User: Which surface of archease does this nanobody cover?

Target sequence: MFIGGDTLEEAFEQVAMSMFGYMTEIDKVDILMSQDIEADGHDMLSLLFHFLDEFLYVFSAEPYFIAKKVKILSFDRENFKIKARGYGEIFDLDKHPQGTEVKAITYSNMQVHENEDKCELFVIIDI

Starting nanobody: QVQLVESGGGLVQAGGSLRLSCAASGYRISRYAMGWFRQAPGKEREGVAAMDRFDIDTLYADSVKGRFTISRDKGKNTVYLQMDSLKPEDTATYYCAASLLFTLGLYKPQWGQGTQVTVSS

Co-folded model of the target and the binder:
């Protein structure tokens, strides 16, 4: 996945939403509820990894939540901690077509580029 | 063994106040959205109040807005419902609930035992 944003928070939100877009037709997901996650790391790459892995876990374990929208509630850049909220509903095969299975987040060629004008993320997911 | 135990219910005059407590054991409430439900005899259980995992947002049923307040003490692993300006229509069994998902009705919550609130006119 290659994702851009105006800020690092926006880029993280967009890459998480892009991951869910592989799993189903996101237009068929309604925003009925939310689920919160926390992630931490020891640097920006490990923070990005764990952030995506938390949302992957949320989808992969009961009750199988799929997020249409992701909002970062707090982004602690000094301590590499995120609190985030996914907005969506429970994944339901009668409503949501199965997309591509996302098996894992990888560190392979993972990149975070930040400058004044934009932030860019490169993430390889195992499918 | 995961349990939610409500307390603080009782009989109160209309216009009065009660504070319900819900003590959790076997898990950390800081990992969950928490809510309160009520059920009057012959009626369906309804969501009354909910708060998100991080204590940022709360939701209330229209019938209790401005009168009821949900809160929690994560250190005591306890959730509260402050009920003010009570009406006879608030008479019900009140249940504490926990869920990973935040909405007023909480999705497939874990239930407490319930505590009776009776409001006399």
């Amino acid at each position: 996945m290659f994702i851009g944003g105006d800020t690092l928070e926006e880029a993280f939100e967009q890459v998480a939403m892009s991951m869910f877009g592989y799993m189903t037709e996101i237009d068929k997901v309604d925003i009925l509820m939310s689920q919160d996650i926390e992630a931490d790391g020891h640097d920006m790459l490990s923070l990005l990894f764990h952030f995506l892995d938390e949302f992957l876990y949320v989808f992969s374990a009961e009750p199988y939540f799929i997020a249409k929208k992701v909002k970062i509630l707090s982004f602690d850049r000094e301590n590499f901690k995120i609190k985030a909220r996914g907005y969506g509903e429970i994944f339901d095969l009668d409503k949501h077509p199965q997309g591509t299975e996302v098996k894992a987040i990888t560190y392979s060629n993972m990149q975070v580029h930040e400058n004044e004008d934009k932030c860019e993320l490169f993430v390889i997911i195992d499918i | 063994q995961v349990q939610l135990v409500e307390s603080g219910g009782g009989l109160v005059q209309a216009g009065g106040s009660l504070r319900l407590s819900c003590a959790a054991s076997g898990y950390r409430i800081s990992r969950y959205a928490m809510g309160w439900f009520r059920q009057a005899p012959g009626k369906e259980r309804e969501g009354v109040a909910a708060m998100d995992r991080f204590d940022i947002d709360t939701l209330y049923a229209d019938s209790v807005k401005g009168r009821f307040t949900i809160s929690r003490d994560k250190g005591k692993n306890t959730v509260y419902l402050q009920m003010d300006s009570l009406k006879p229509e608030d008479t019900a069994t009140y249940y504490c609930a926990a869920s990973l998902l935040f909405t007023l009705g909480l999705y497939k919550p874990q239930w407490g035992q319930g505590t009776q609130v009776t409001v006399s006119s």

Expert: It covers a patch of beta strands and neighbouring loops, using CDR2 and CDR3. Every structure here, and every gain, loss or lack of change in binding, is a computed estimate rather than a measurement. Numbering runs sequentially along each chain and follows no antibody scheme.

User: Call the best design so far the parent, with every replacement made in the nanobody. In which direction does L100E+F102L push predicted binding?

Expert: Downward. In the parent's CDR3, L100 grazes target S34 and Q35, while F102 makes a backbone-to-backbone hydrogen bond with S34. The variant has no reliable placement, so its contacts are unknown and neither replacement can be singled out.

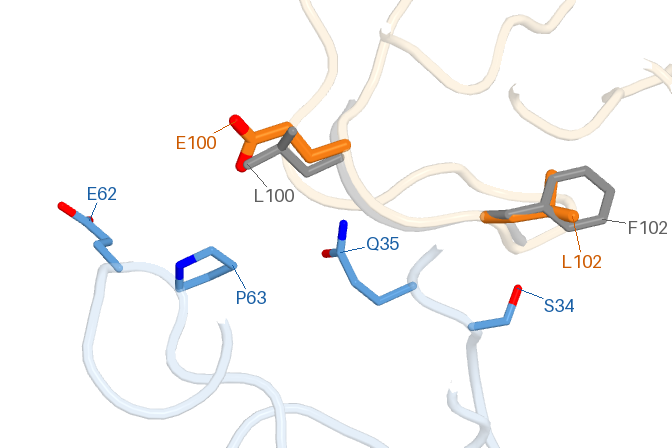
L100E+F102L beside target S34, Q35, E62 and P63, with old side chains gray, new ones orange and target residues blue. Here and below, any dashes link polar atoms that lie close in one sampled model; only those that persist from model to model count as bonds in the text.

User: Is binding impaired by D52N+F54G?

Expert: Yes, it's predicted to be. In CDR2, D52 forms a salt bridge with target R85, and F54 rests against target D36, E38, L73 and K83. The variant's position is uncertain, but removing both a charge and a ring plausibly undermines this loop's hold.

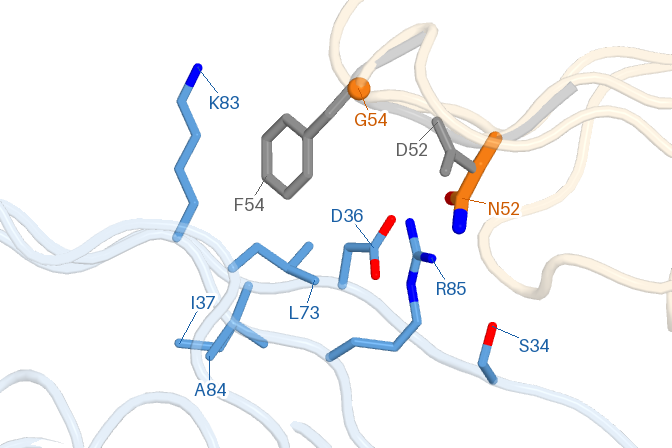
D52N+F54G laid onto the parent's pose, near target D36, L73, K83 and R85.

User: True or false: R53Y+L101T binds less tightly than the parent.

Expert: True, as modelled. Binder R53 pairs with target E38, and binder L101 nestles among target M33, Q35, P63, F65 and I90. No dependable arrangement emerges for the variant. Tyrosine lacks the positive charge and threonine offers less hydrophobic surface, so either could matter.

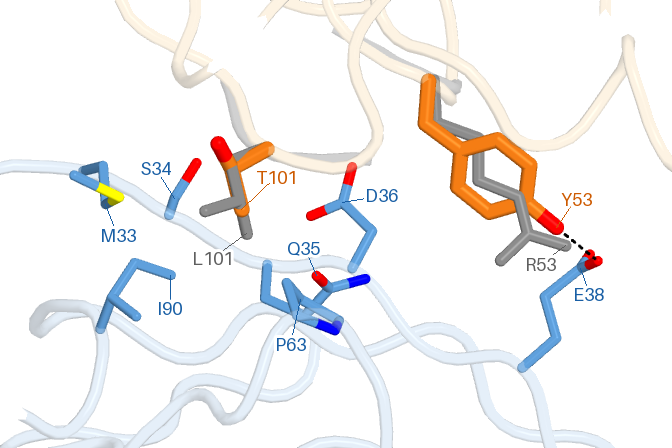
R53Y+L101T with target M33, D36, E38, P63 and I90.

User: Which way does F54Y+I56L move computed binding?

Expert: Down. Binder F54 and I56 both lean on target L73. Adding a hydroxyl and shifting a branch are conservative changes, yet the variant cannot be placed with confidence. The contacts don't explain why.

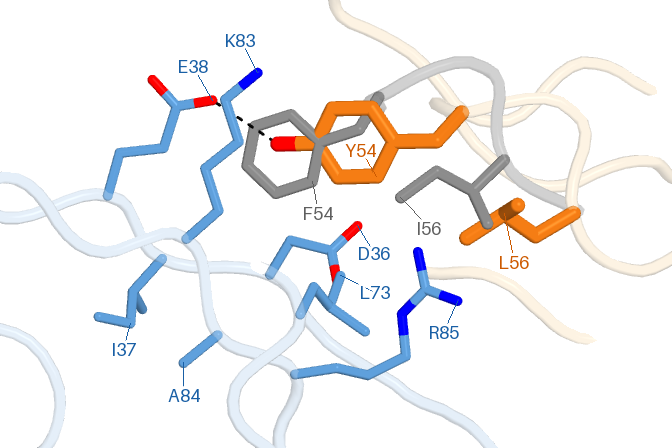
F54Y+I56L near target D36, E38, L73 and K83.

User: Does binding suffer with D52E+D57Q?

Expert: Yes, it's expected to. Binder D52 and D57 both form salt bridges with target R85. Glutamate keeps the charge on a longer arm, while glutamine drops it. That may disturb the pairing, though the new geometry is unresolved.

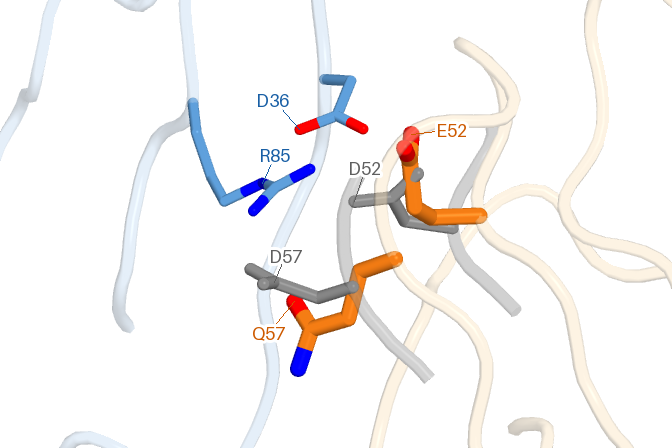
D52E+D57Q beside target D36 and R85.

User: True or false: R28G+Y107E holds the target less tightly than the parent does.

Expert: False; it's predicted to bind more tightly, and becomes the parent. Binder Y107 lies against target P63 and I90, whereas E107 meets target M33, and binder K108 now reaches I90. Position 28 in CDR1 has no lasting contact before or after. The rearranged CDR3 contacts may help, but neither replacement is tested alone.

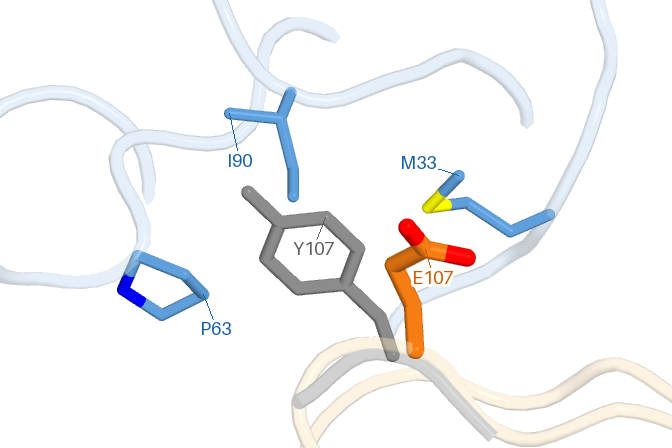
Y107E with target M33, P63 and I90.

User: In which direction does D52P+D57T push binding?

Expert: Steeply downward, in the prediction. Both acids that pair with target R85 are gone, and proline may also strain the CDR2 backbone. Without a trustworthy pose, these reasons remain inferences.

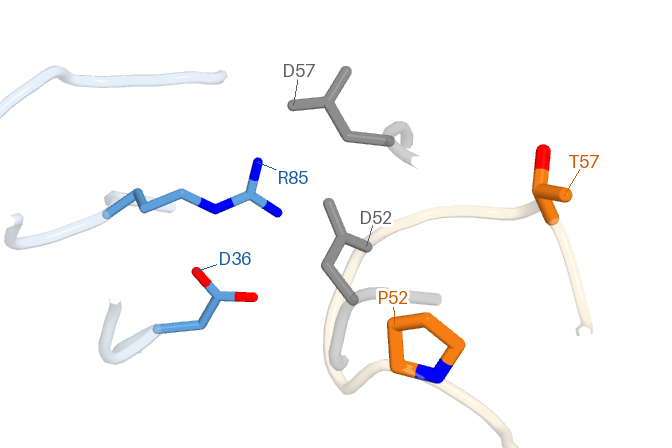
D52P+D57T next to target D36 and R85.

User: Is binding impaired by L101R+T103D?

Expert: Yes, the predicted loss is large. Binder L101 occupies the mostly hydrophobic patch around target M33, which binder T103 also touches. The new contacts are uncertain, but charged groups probably pay heavily for shedding water there.

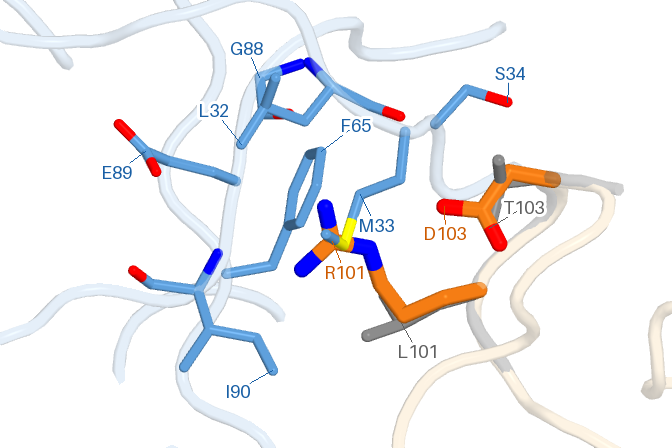
L101R+T103D laid onto the parent's pose, near target M33, F65 and I90.

User: True or false: D52Y+L100H is a weaker binder than the parent.

Expert: True, far weaker by computation. Tyrosine cannot reproduce the salt bridge from binder D52 to target R85. Binder L100 only brushes target S34, Q35, E62 and P63, which makes D52Y the likelier cause, but the variant finds no convincing placement and histidine may contribute.

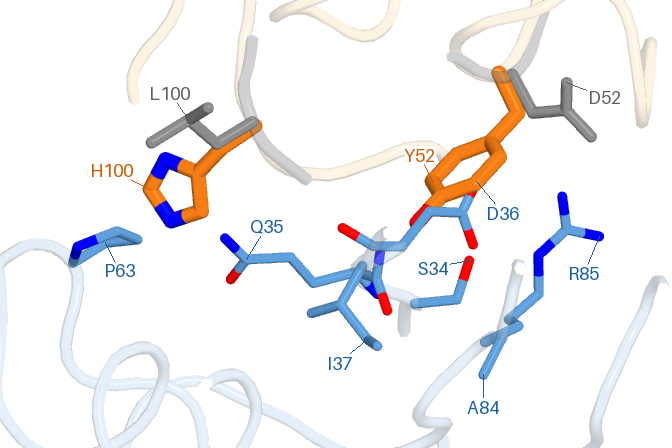
D52Y+L100H laid onto the parent's pose, with target Q35, D36, P63 and R85.

User: Where does R53N+F54A+F102R send predicted binding?

Expert: Sharply down. Parent R53 pairs with target E38 and hydrogen-bonds to the backbone of target D36, while binder F54 packs alongside. Asparagine lacks the charge and alanine the ring. Arginine could in principle keep position 102's backbone bond to target S34, but the modelled complex is too uncertain to tell.

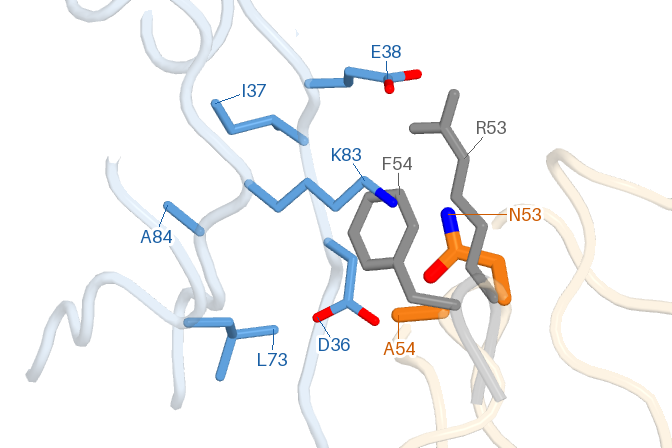
R53N+F54A laid onto the parent's pose, near target D36, E38, L73 and K83.

User: Does I29V+P109A impair binding?

Expert: Not at all; predicted binding is enhanced, and this design becomes the parent. Neither position 29 in CDR1 nor 109 in CDR3 steadily touches the target, before or after, though binder F102 gains packing against target R85. An indirect effect on loop shape is possible, but the contacts don't establish it.

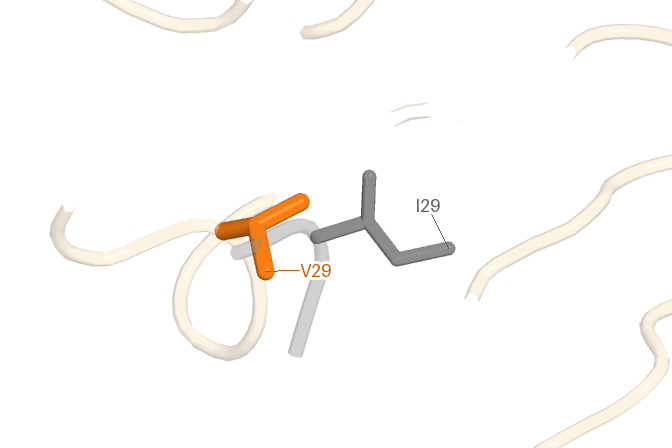
I29V, with no target residue close enough to be drawn.

User: True or false: R31K+L101T binds less tightly than the parent.

Expert: True, according to the prediction. Binder R31 skims target Y57, while K31 makes no persistent contact. Binder T101 keeps target M33 but loses Q35, P63, F65 and I90. Binder L100 settles against P63, but F102 leaves target R85 and K108 leaves I90. Both designs containing L101T fare worse, suggesting that threonine underfills this patch, although neither isolates it.

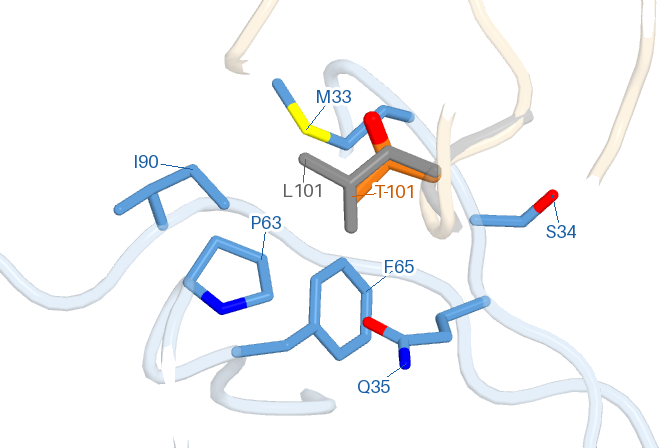
L101T among target M33, Q35, P63, F65 and I90.

User: In which direction does D52Q+F102W push expected binding?

Expert: Far downward. Binder D52 and F102 both touch target R85 in the parent. Glutamine removes the charge, and tryptophan may crowd the site, though no reliable pose shows this. Every design replacing D52 loses ground, always with another replacement alongside.

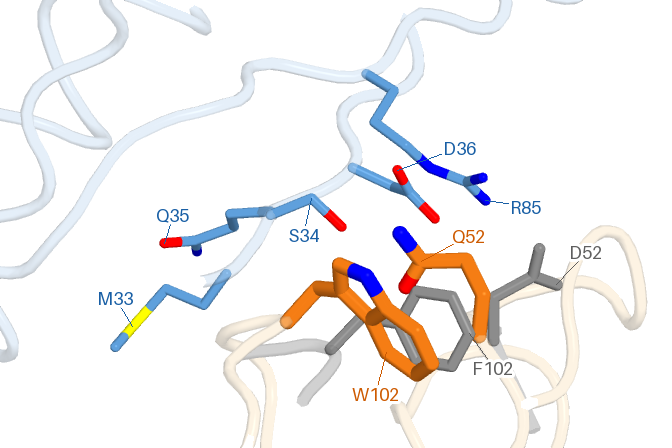
D52Q+F102W laid onto the parent's pose, beside target S34, D36 and R85.

User: Is binding impaired by F54W+K108S?

Expert: Yes, modelled binding weakens. Binder W54 keeps phenylalanine's partners and adds target I37, while position 108 trades target I90 for P63. Meanwhile, binder I56 loses target L73, and binder F102 loses target R85. A larger ring may touch more while unsettling the overall fit, but K108S could equally be responsible.

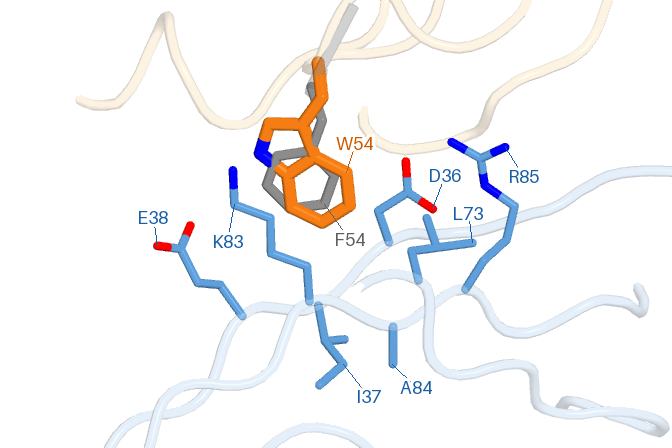
F54W with target D36, I37, E38, L73 and K83.

User: True or false: D55G+T58A+T103S has lower affinity than the parent.

Expert: False; its predicted affinity is higher, making it the parent. CDR2 positions 55 and 58 lack stable target contacts in either design, and binder S103 touches target M33 as threonine does. Binder I56 even loses target L73. The contacts don't explain the gain, though glycine might ease a turn in CDR2.

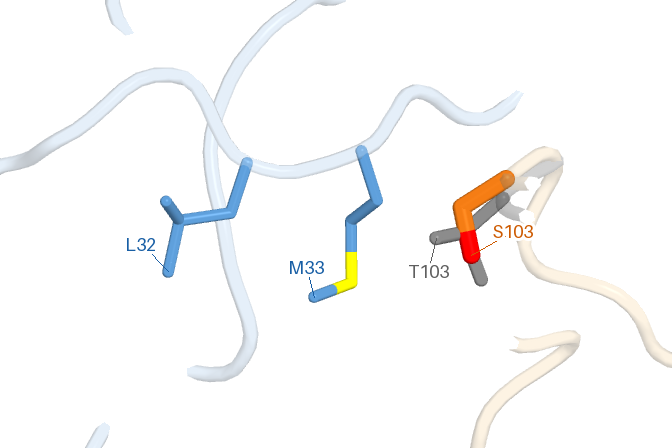
T103S beside target L32 and M33.

User: Which way does R53I+L101I+E107M move binding?

Expert: A long way down, as computed. Binder I53 still touches target D36, but loses the hydrogen bond to its backbone and the salt bridge to target E38. Binder I101 keeps target M33, P63 and F65 while losing Q35 and I90, and binder M107 stays against M33. A new salt bridge from binder R31 to target E54 apparently cannot compensate.

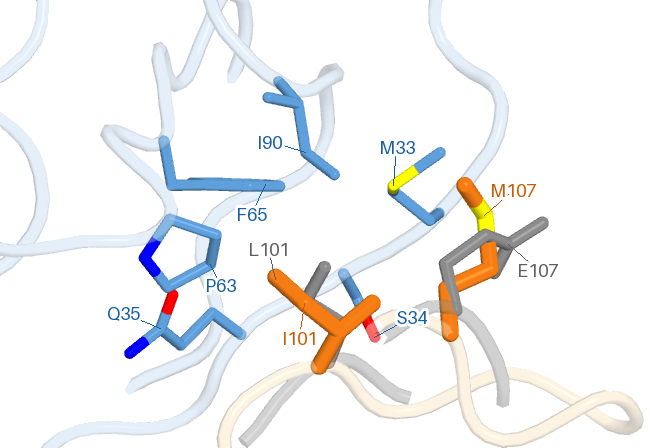
L101I+E107M near target M33, Q35, P63, F65 and I90.

User: Which design comes out best overall?

Expert: The one carrying R28G+I29V+D55G+T58A+T103S+Y107E+P109A. It is predicted to bind far better than the start, with moderate confidence in the modelled interface.

Final nanobody: QVQLVESGGGLVQAGGSLRLSCAASGYGVSRYAMGWFRQAPGKEREGVAAMDRFGIDALYADSVKGRFTISRDKGKNTVYLQMDSLKPEDTATYYCAASLLFSLGLEKAQWGQGTQVTVSS

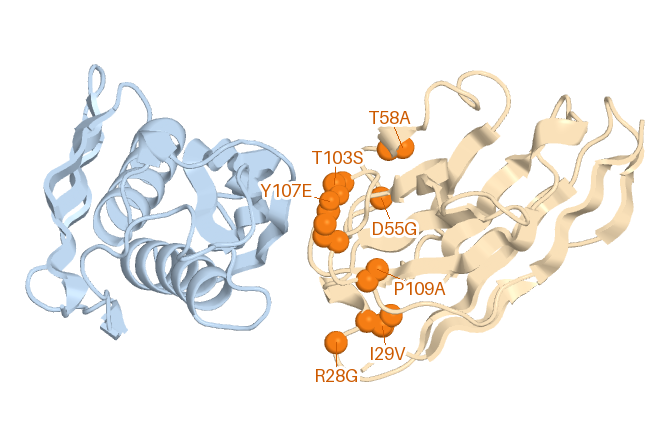
The whole final complex, with the target pale blue, the binder pale orange and side chains that differ from the start as orange spheres.

User: What does this target want from a binder?

Expert: The predictions favor charge pairing along the strands: binder aspartates at 52 and 57 for target R85, even though D52 lies near the like-charged target D36, and arginine at 53 for target E38. Beside them, they favor phenylalanine at 54 against target L73 and K83.

In CDR3, they favor leucine at 101 for the patch around target M33, P63, F65 and I90, and phenylalanine at 102, with its backbone bonded to target S34. Binder S103, E107 and K108 add packing around that patch.

They disfavor removing the paired charges, putting polar or charged side chains at 101, and resizing the ring at 54. Even designs with conservative replacements at these central positions fare worse, while the gains come from changes around them. Because replacements always come in groups, each single-position preference remains an inference.